The starting design was a minibinder of 82 residues, set against a 4'-phosphopantetheinyl transferase family protein from Brevibacillus porteri.

Target sequence: MSHSHKLVAFAFSRDRLLGVDVEHLRHIPEMEQLMSYFHPVEREGILRLPSDEQQQAFFDCWTRKEAFVKATGEGLSRPLDSFFMEKQDGSFTVNGAGIRSGDWKIYGFTPGRGYAGAVAIRRERP

Starting binder: NEFIFVFEEEGKELKASVLVKRPPTEEEKEEILRMARELLKLVTGEPGIEISLSEEMEEVGPFIRIKINLANNKYPLRIQNQ

The predicted pose of the binder on its target:
Amino acid sequence: MSHSHKLVAFAFSRDRLLGVDVEHLRHIPEMEQLMSYFHPVEREGILRLPSDEQQQAFFDCWTRKEAFVKATGEGLSRPLDSFFMEKQDGSFTVNGAGIRSGDWKIYGFTPGRGYAGAVAIRRERP
Amino acid sequence: NEFIFVFEEEGKELKASVLVKRPPTEEEKEEILRMARELLKLVTGEPGIEISLSEEMEEVGPFIRIKINLANNKYPLRIQNQ
């Protein structure tokens, strides 16, 4: 379960590890400080955007990373700057030490107007 | 198939939907409704809210969104900070 403001989301899978995160898009005075916790690849990608696109990109990145660490069960024990996500064919893959890039898919979605969301799902191996 | 249920209070109305990766089978539709009833009870405190799945399906990024119609949508979300 994840909730923010006046929205809640629940994700279910019969046989796969998953995590979900949702966030209300908003002005955050500490956004630059929070971005320092992201991997440099992700932080620099956000900062190169026009200023009116950076808020959306920040929450899109934040929700993806939170969904992943929830799905692994690691939460705060995995530093957010130890991995980064790369877009591939409508989803994201995860890159970092100890992570096999083919093991996970991360999907961004819009749970409601003015919200960002993401779900992380562990791929099943044959 | 994975199911992502979303409940949103917008103004005085409760909106509900489910996101799926591909169109649900009839069996999956029944499971979605059963789960939605339980989740609505959890998030509103009201048992037995009548619901149905919309026939319309909307693509939302990599997902298909299906609206969950509520016969009475005047129930607020009752989510406590946790």
């Amino acid at each position: 379960m994840s909730h923010s403001h006046k929205l809640v989301a629940f994700a279910f899978s019969r046989d796969r590890l998953l995590g979900v995160d949702v966030e209300h898009l908003r002005h955050i005075p500490e956004m630059e400080q929070l971005m320092s916790y992201f991997h440099p690849v992700e932080r620099e990608g956000i900062l190169r955007l026009p200023s009116d696109e950076q808020q959306q990109a920040f929450f899109d990145c934040w929700t993806r990373k939170e969904a992943f660490v929830k799905a692994t069960g690691e939460g705060l024990s995995r530093p957010l700057d130890s991995f980064f996500m790369e877009k591939q064919d409508g989803s994201f893959t995860v890159n970092g030490a100890g992570i096999r890039s083919g093991d996970w898919k991360i999907y961004g979605f819009t749970p409601g107007r003015g919200y960002a969301g993401a779900v992380a799902i562990r791929r099943e191996r044959p | 198939n994975e199911f992502i249920f979303v409940f949103e209070e917008e103004g005085k109305e409760l909106k509900a939907s489910v996101l799926v990766k591909r169109p649900p089978t009839e069996e999956e539709k029944e499971e979605i409704l059963r789960m939605a009833r339980e989740l609505l009870k959890l998030v509103t405190g009201e048992p037995g809210i009548e619901i149905s799945l919309s026939e319309e399906m909307e693509e939302v990024g990599p997902f298909i969104r299906i609206k969950i119609n509520l016969a009475n949508n005047k129930y607020p979300l009752r989510i406590q900070n946790q």

The binder's first strand lay alongside a target strand, with backbone hydrogen bonds from binder F3, F5, F7 and E9 to target F12, F10, V8 and K6, respectively. The binder's helix covered target F10 and F12, while binder I4, L19 and F63 gathered around target F109. Nothing was tested at the bench, so every structure and every effect on binding here is a model's prediction. All substitutions were in the binder.

The first step combined E2V and P62N, and this variant was predicted to bind the target better. Loop residue E2 had hydrogen-bonded to target S13 and paired with R16, but also sat near the like charge of D15. Valine gave up those interactions and kept the contact with target I121. N62, in another loop, stayed against target Y107 and added a hydrogen bond to the G90 backbone. Either change could have helped, and both were carried forward.

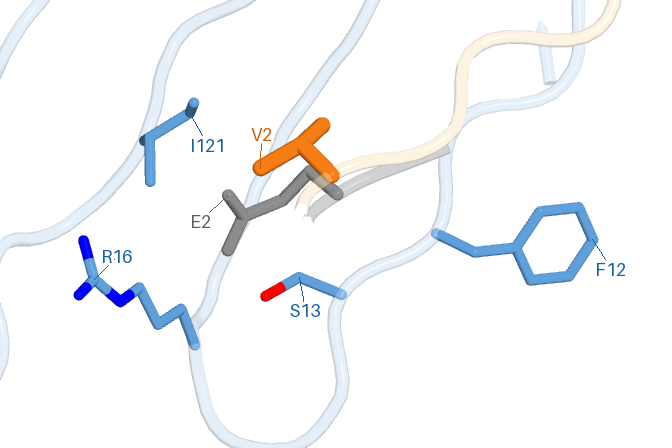
E2V beside target F12, S13, R16 and I121, with the old side chain in gray, the new in orange and target residues in blue. In every panel, a dashed line is a polar contact in that particular model; the text counts only contacts that most of the models share.

With I79T engineered in, the target was expected to find the binder an essentially unchanged partner. The loop isoleucine had rested against target K6, which the smaller, polar threonine only grazed. That contact apparently mattered little, and I79 stayed.

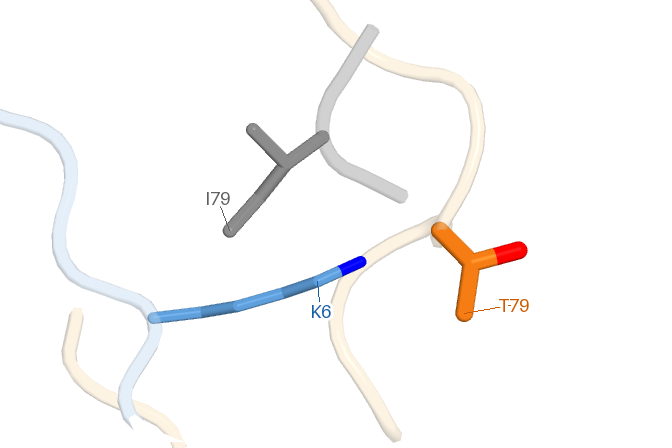
I79T near target K6, with the old binder laid onto the new pose.

After I4V and E8W, both in the first strand, computed binding was weaker. I4 had reached target F109 and V119, whereas valine, one carbon shorter, reached only F109. Tryptophan touched target L7, as glutamate had. Poorer hydrophobic filling at position 4 was a plausible cause, though the tryptophan could have contributed. Both were dropped.

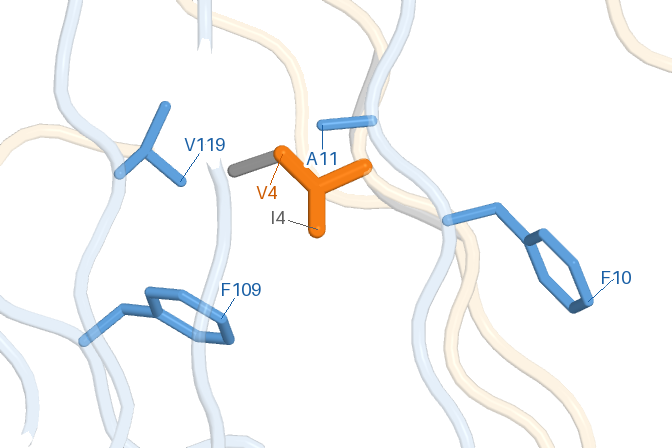
I4V among target F10, A11, F109 and V119.

For K21F, predicted affinity went up. The loop lysine had lain against target Y107, and phenylalanine kept that contact while also reaching I121. An aromatic ring probably covered this nonpolar patch better than a flexible, charged chain. F21 joined the best design so far.

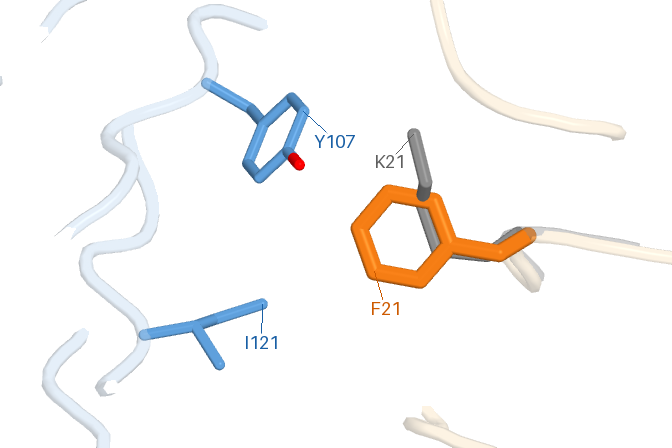
K21F with target Y107 and I121.

The binder with F7R and E31D was expected to bind far less avidly than the best design so far. F7 had paired its backbone with target V8 and laid its ring against V8 and F10, while E31, in the helix, had formed a salt bridge with target R14. The variant could not be placed reliably on the target, so its contacts were unknown. Neither substitution was kept.

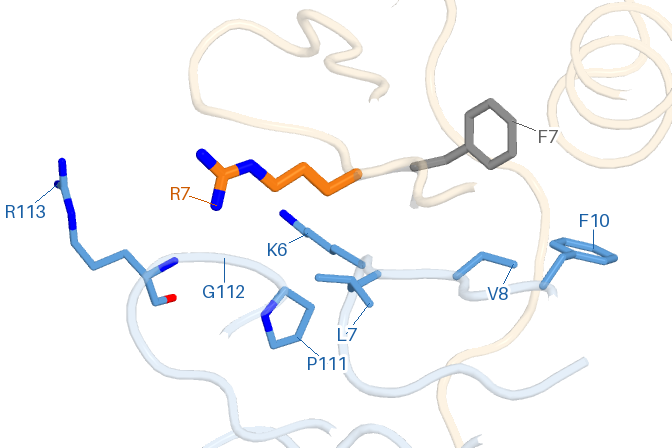
F7R with target K6, L7, V8 and F10.

The pair F21V and L39A made a much weaker binder in the model and was discarded. F21 had spanned target Y107 and I121, but valine held no lasting contact. In the helix, L39 had touched target F10 and F12, and alanine retained only F10. Hydrophobic cover shrank in two places at once, so the loss could not be assigned to either alone.

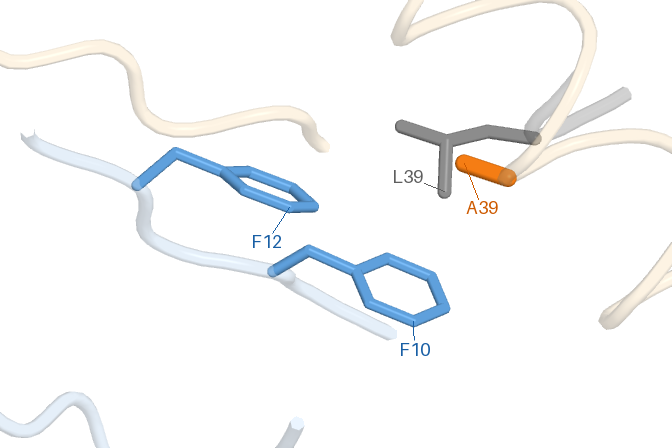
L39A beside target F10 and F12.

The E9Q variant was predicted to bind about as well as the best design so far. At this end of the first strand, glutamine preserved the backbone hydrogen bond to target K6 and also leaned against that lysine. Such a bond needs no particular side chain, which may explain why the charge was dispensable. E9 remained.

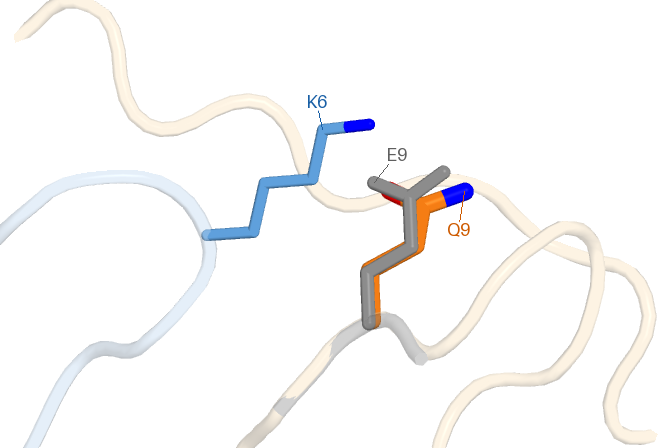
E9Q next to target K6.

Given V6N and F21L, the binder was expected to be a looser partner for the target. V6, in the first strand, had touched target L7 and P111, but the polar asparagine kept only P111. Leucine at 21 held target Y107 and lost I121, and binder R22 now came near the like charge of target R16. Any of these could have hurt, and the pair was set aside.

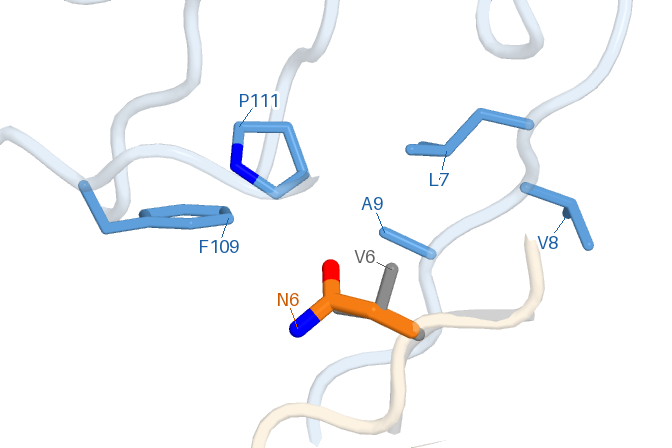
V6N with target L7, V8, A9, F109 and P111.

Modelled binding after F63Y and Q82M was about the same. Strand residue F63 had contacted target Y107 and F109. Tyrosine kept F109, lost Y107 and hydrogen-bonded to the T110 backbone, while binder N62 engaged target G90. These changes may have balanced out. The terminal position 82 had no stable contact in either form, and neither substitution was adopted.

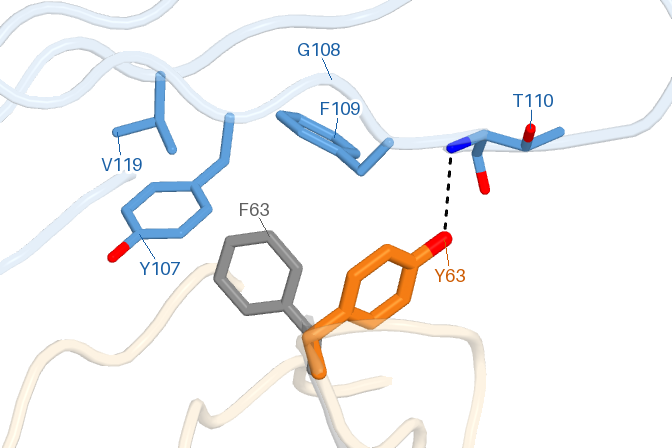
F63Y among target Y107, F109, T110 and V119.

With N62Y, predicted affinity stayed roughly level. Asparagine had rested against target Y107, and tyrosine extended that contact to D89 and G90, with a hydrogen bond to the D89 backbone. The contacts did not explain why this brought no gain. N62 was retained.

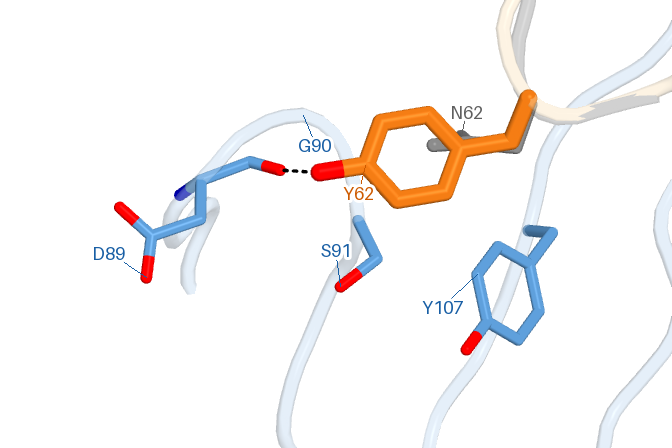
N62Y with target D89, G90 and Y107.

The binder carrying E8L and N81Q was expected to bind about as avidly as the best design so far. Leucine kept glutamate's contact with target L7 and added Y115. Near the chain's end, N81 had made no persistent contact, and glutamine merely brushed target H5 and K6. These additions seemed peripheral and were not carried forward.

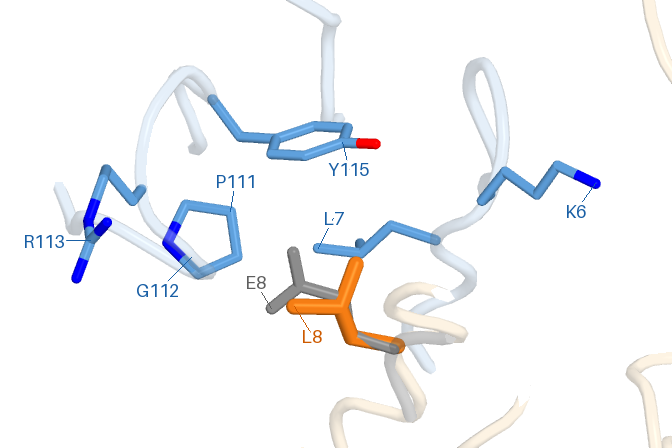
E8L with target L7, P111 and Y115.

E8Q gave an about equally effective binder in the model. Glutamine lay against target L7 just as glutamate had, suggesting that this contact did not rely on the charge. E8 stayed.

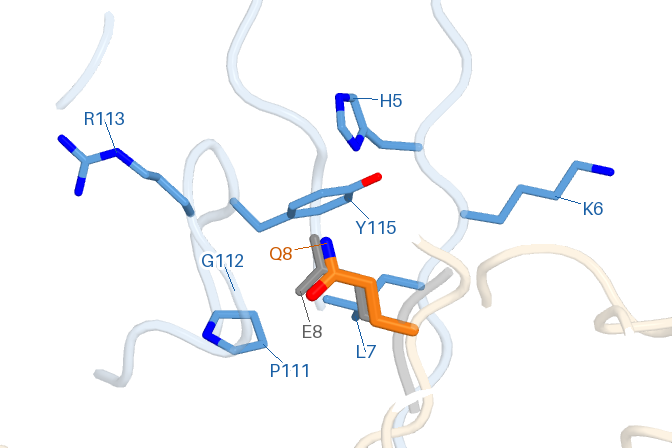
E8Q near target K6, L7 and Y115.

The variant with F7R alone was predicted to bind the target far worse. Again no trustworthy pose emerged, so F7R could cause the collapse without E31D. The likely reason was that arginine put a charge, costly to bury, where a ring had fitted against the nonpolar target V8 and F10. F7 was kept.

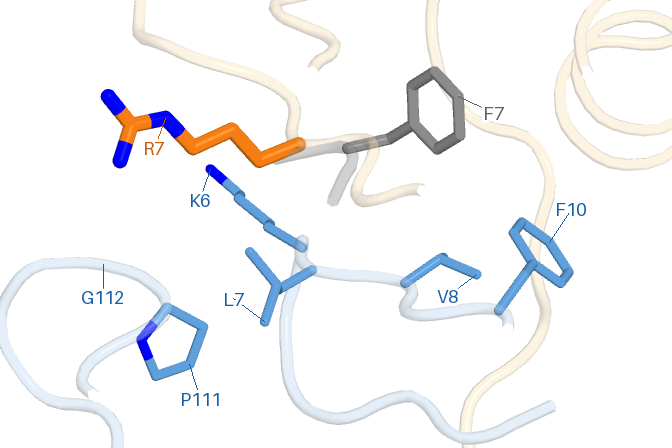
F7R alongside target L7, V8 and F10.

With M35F built into the helix, the target was expected to find a largely unchanged partner. Methionine and phenylalanine both touched target F12, and the ring gained no new neighbour. Either hydrophobic side chain seemed adequate, and M35 remained.

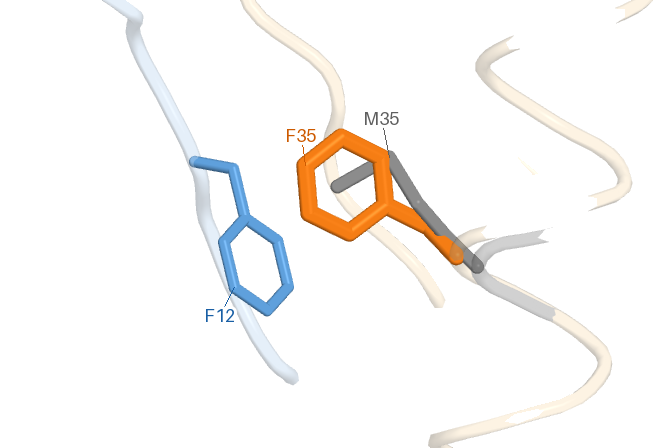
M35F beside target F12.

After F3L and F5M, computed binding was much the same. Both first-strand positions kept their backbone hydrogen bonds, to target F12 and F10 respectively, although methionine lost the side-chain contact F5 had made with F12. Strand pairing appeared to matter more here than the rings. The substitutions were not adopted.

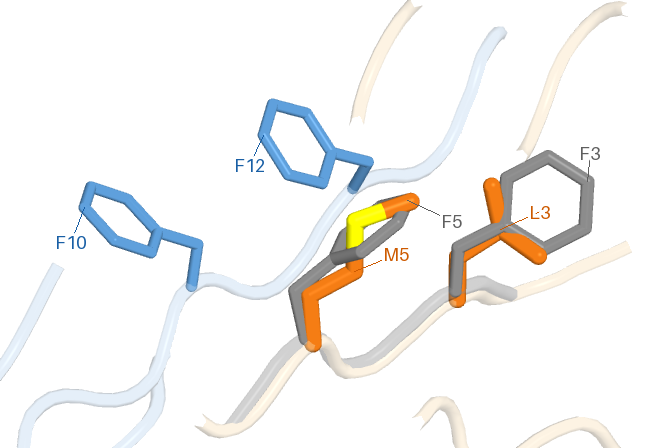
F3L and F5M with target F10 and F12.

Predicted affinity rose with L19W. Leucine, in the second strand, had touched target F109, and tryptophan reached both F109 and T110. Its broad ring system probably buried more of this surface, and W19 entered the best design so far.

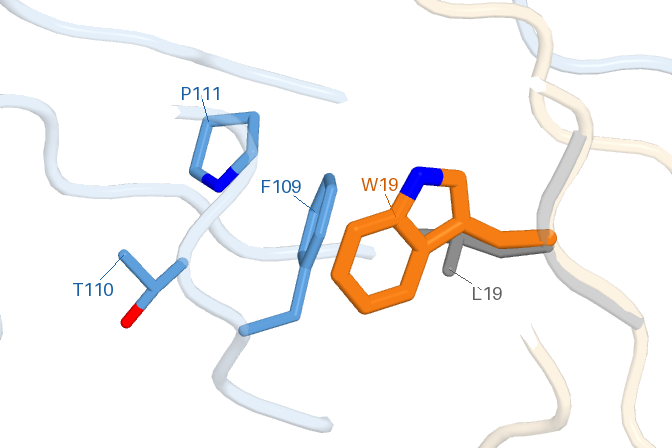
L19W with target F109, T110 and P111.

The binder with N62P, which restored the original proline, was expected to bind about as avidly as the best design so far. Both residues lay against target Y107. This tolerance hinted that E2V had supplied the first step's gain, although the surrounding design had since changed. N62 stayed.

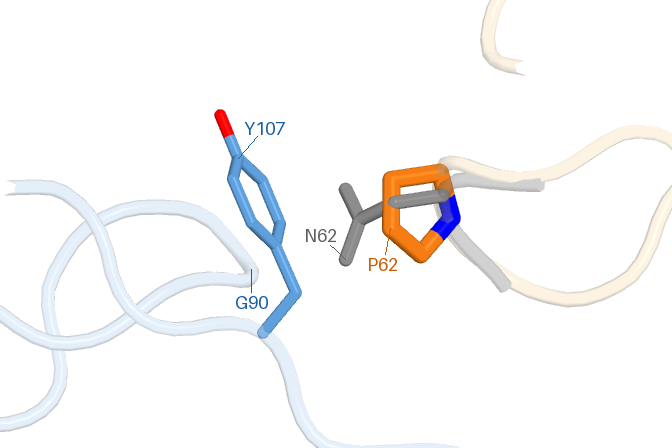
N62P near target G90 and Y107.

I79M made a comparably effective binder in the model. The loop side chain exchanged its contact with target K6 for one with target M1. As with threonine, little seemed to depend on this position, and I79 was retained.

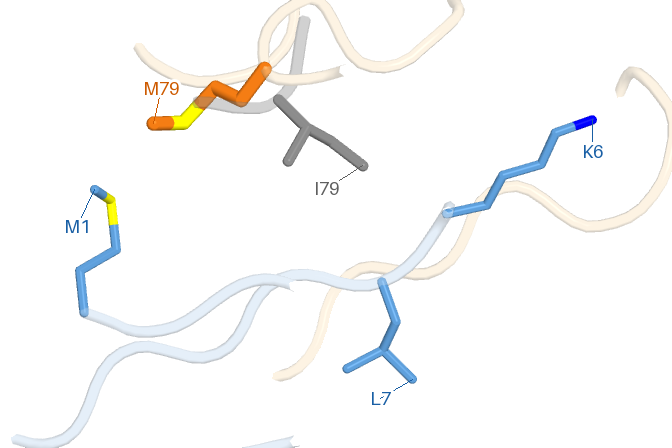
I79M with target M1, K6 and L7.

The variant with N1M and L77V was predicted to bind the target better. Like asparagine before it, the binder's new methionine only skimmed target F12, S13 and R14. Shortening loop residue 77 removed its contacts with target K6 and V8. Elsewhere, binder V2 gained target L18 and binder V43 gained target V8. The interface may have settled more snugly, but the substituted residues' own contacts did not explain the gain. Both were kept.

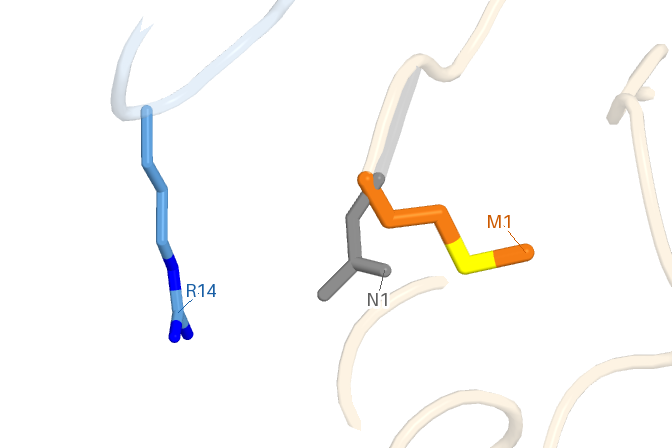
N1M near target R14.

This was the best design overall, carrying N1M, E2V, L19W, K21F, P62N and L77V. It was predicted to bind far better than the start, with a confidently modelled interface.

Final binder: MVFIFVFEEEGKELKASVWVFRPPTEEEKEEILRMARELLKLVTGEPGIEISLSEEMEEVGNFIRIKINLANNKYPVRIQNQ

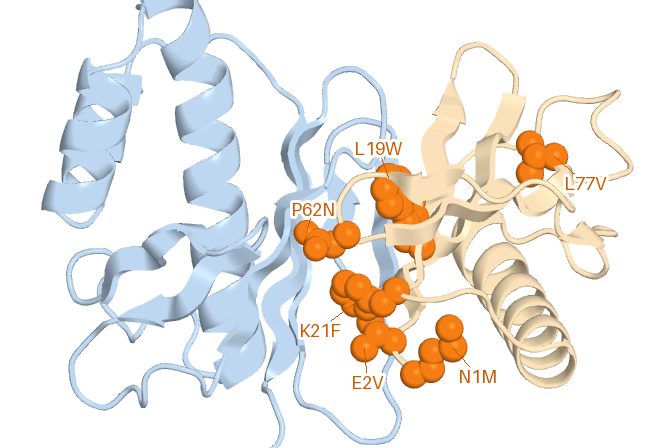
The whole final complex, with the target in pale blue, the binder in pale orange and side chains that differ from the start as orange spheres.

For this target, the predictions favored a binder strand paired with target K6 through F12 and flanked by hydrophobic side chains. The clearest requirement was at binder position 7, where phenylalanine covered target V8 and F10 and arginine was not tolerated. Large aromatic residues were favored at 19, against target F109 and T110, and at 21, bridging target Y107 and I121. Evidence from paired substitutions also supported valine at 2 and 6, isoleucine at 4 and leucine at 39. Binder positions 3, 5, 8, 9, 35, 62, 63 and 79 accepted alternatives without a clear gain, and extra hydrogen bonds at the margins brought no evident benefit. The predictions argued against putting charge into the nonpolar centre, and against shrinking the side chains that covered it or making them polar.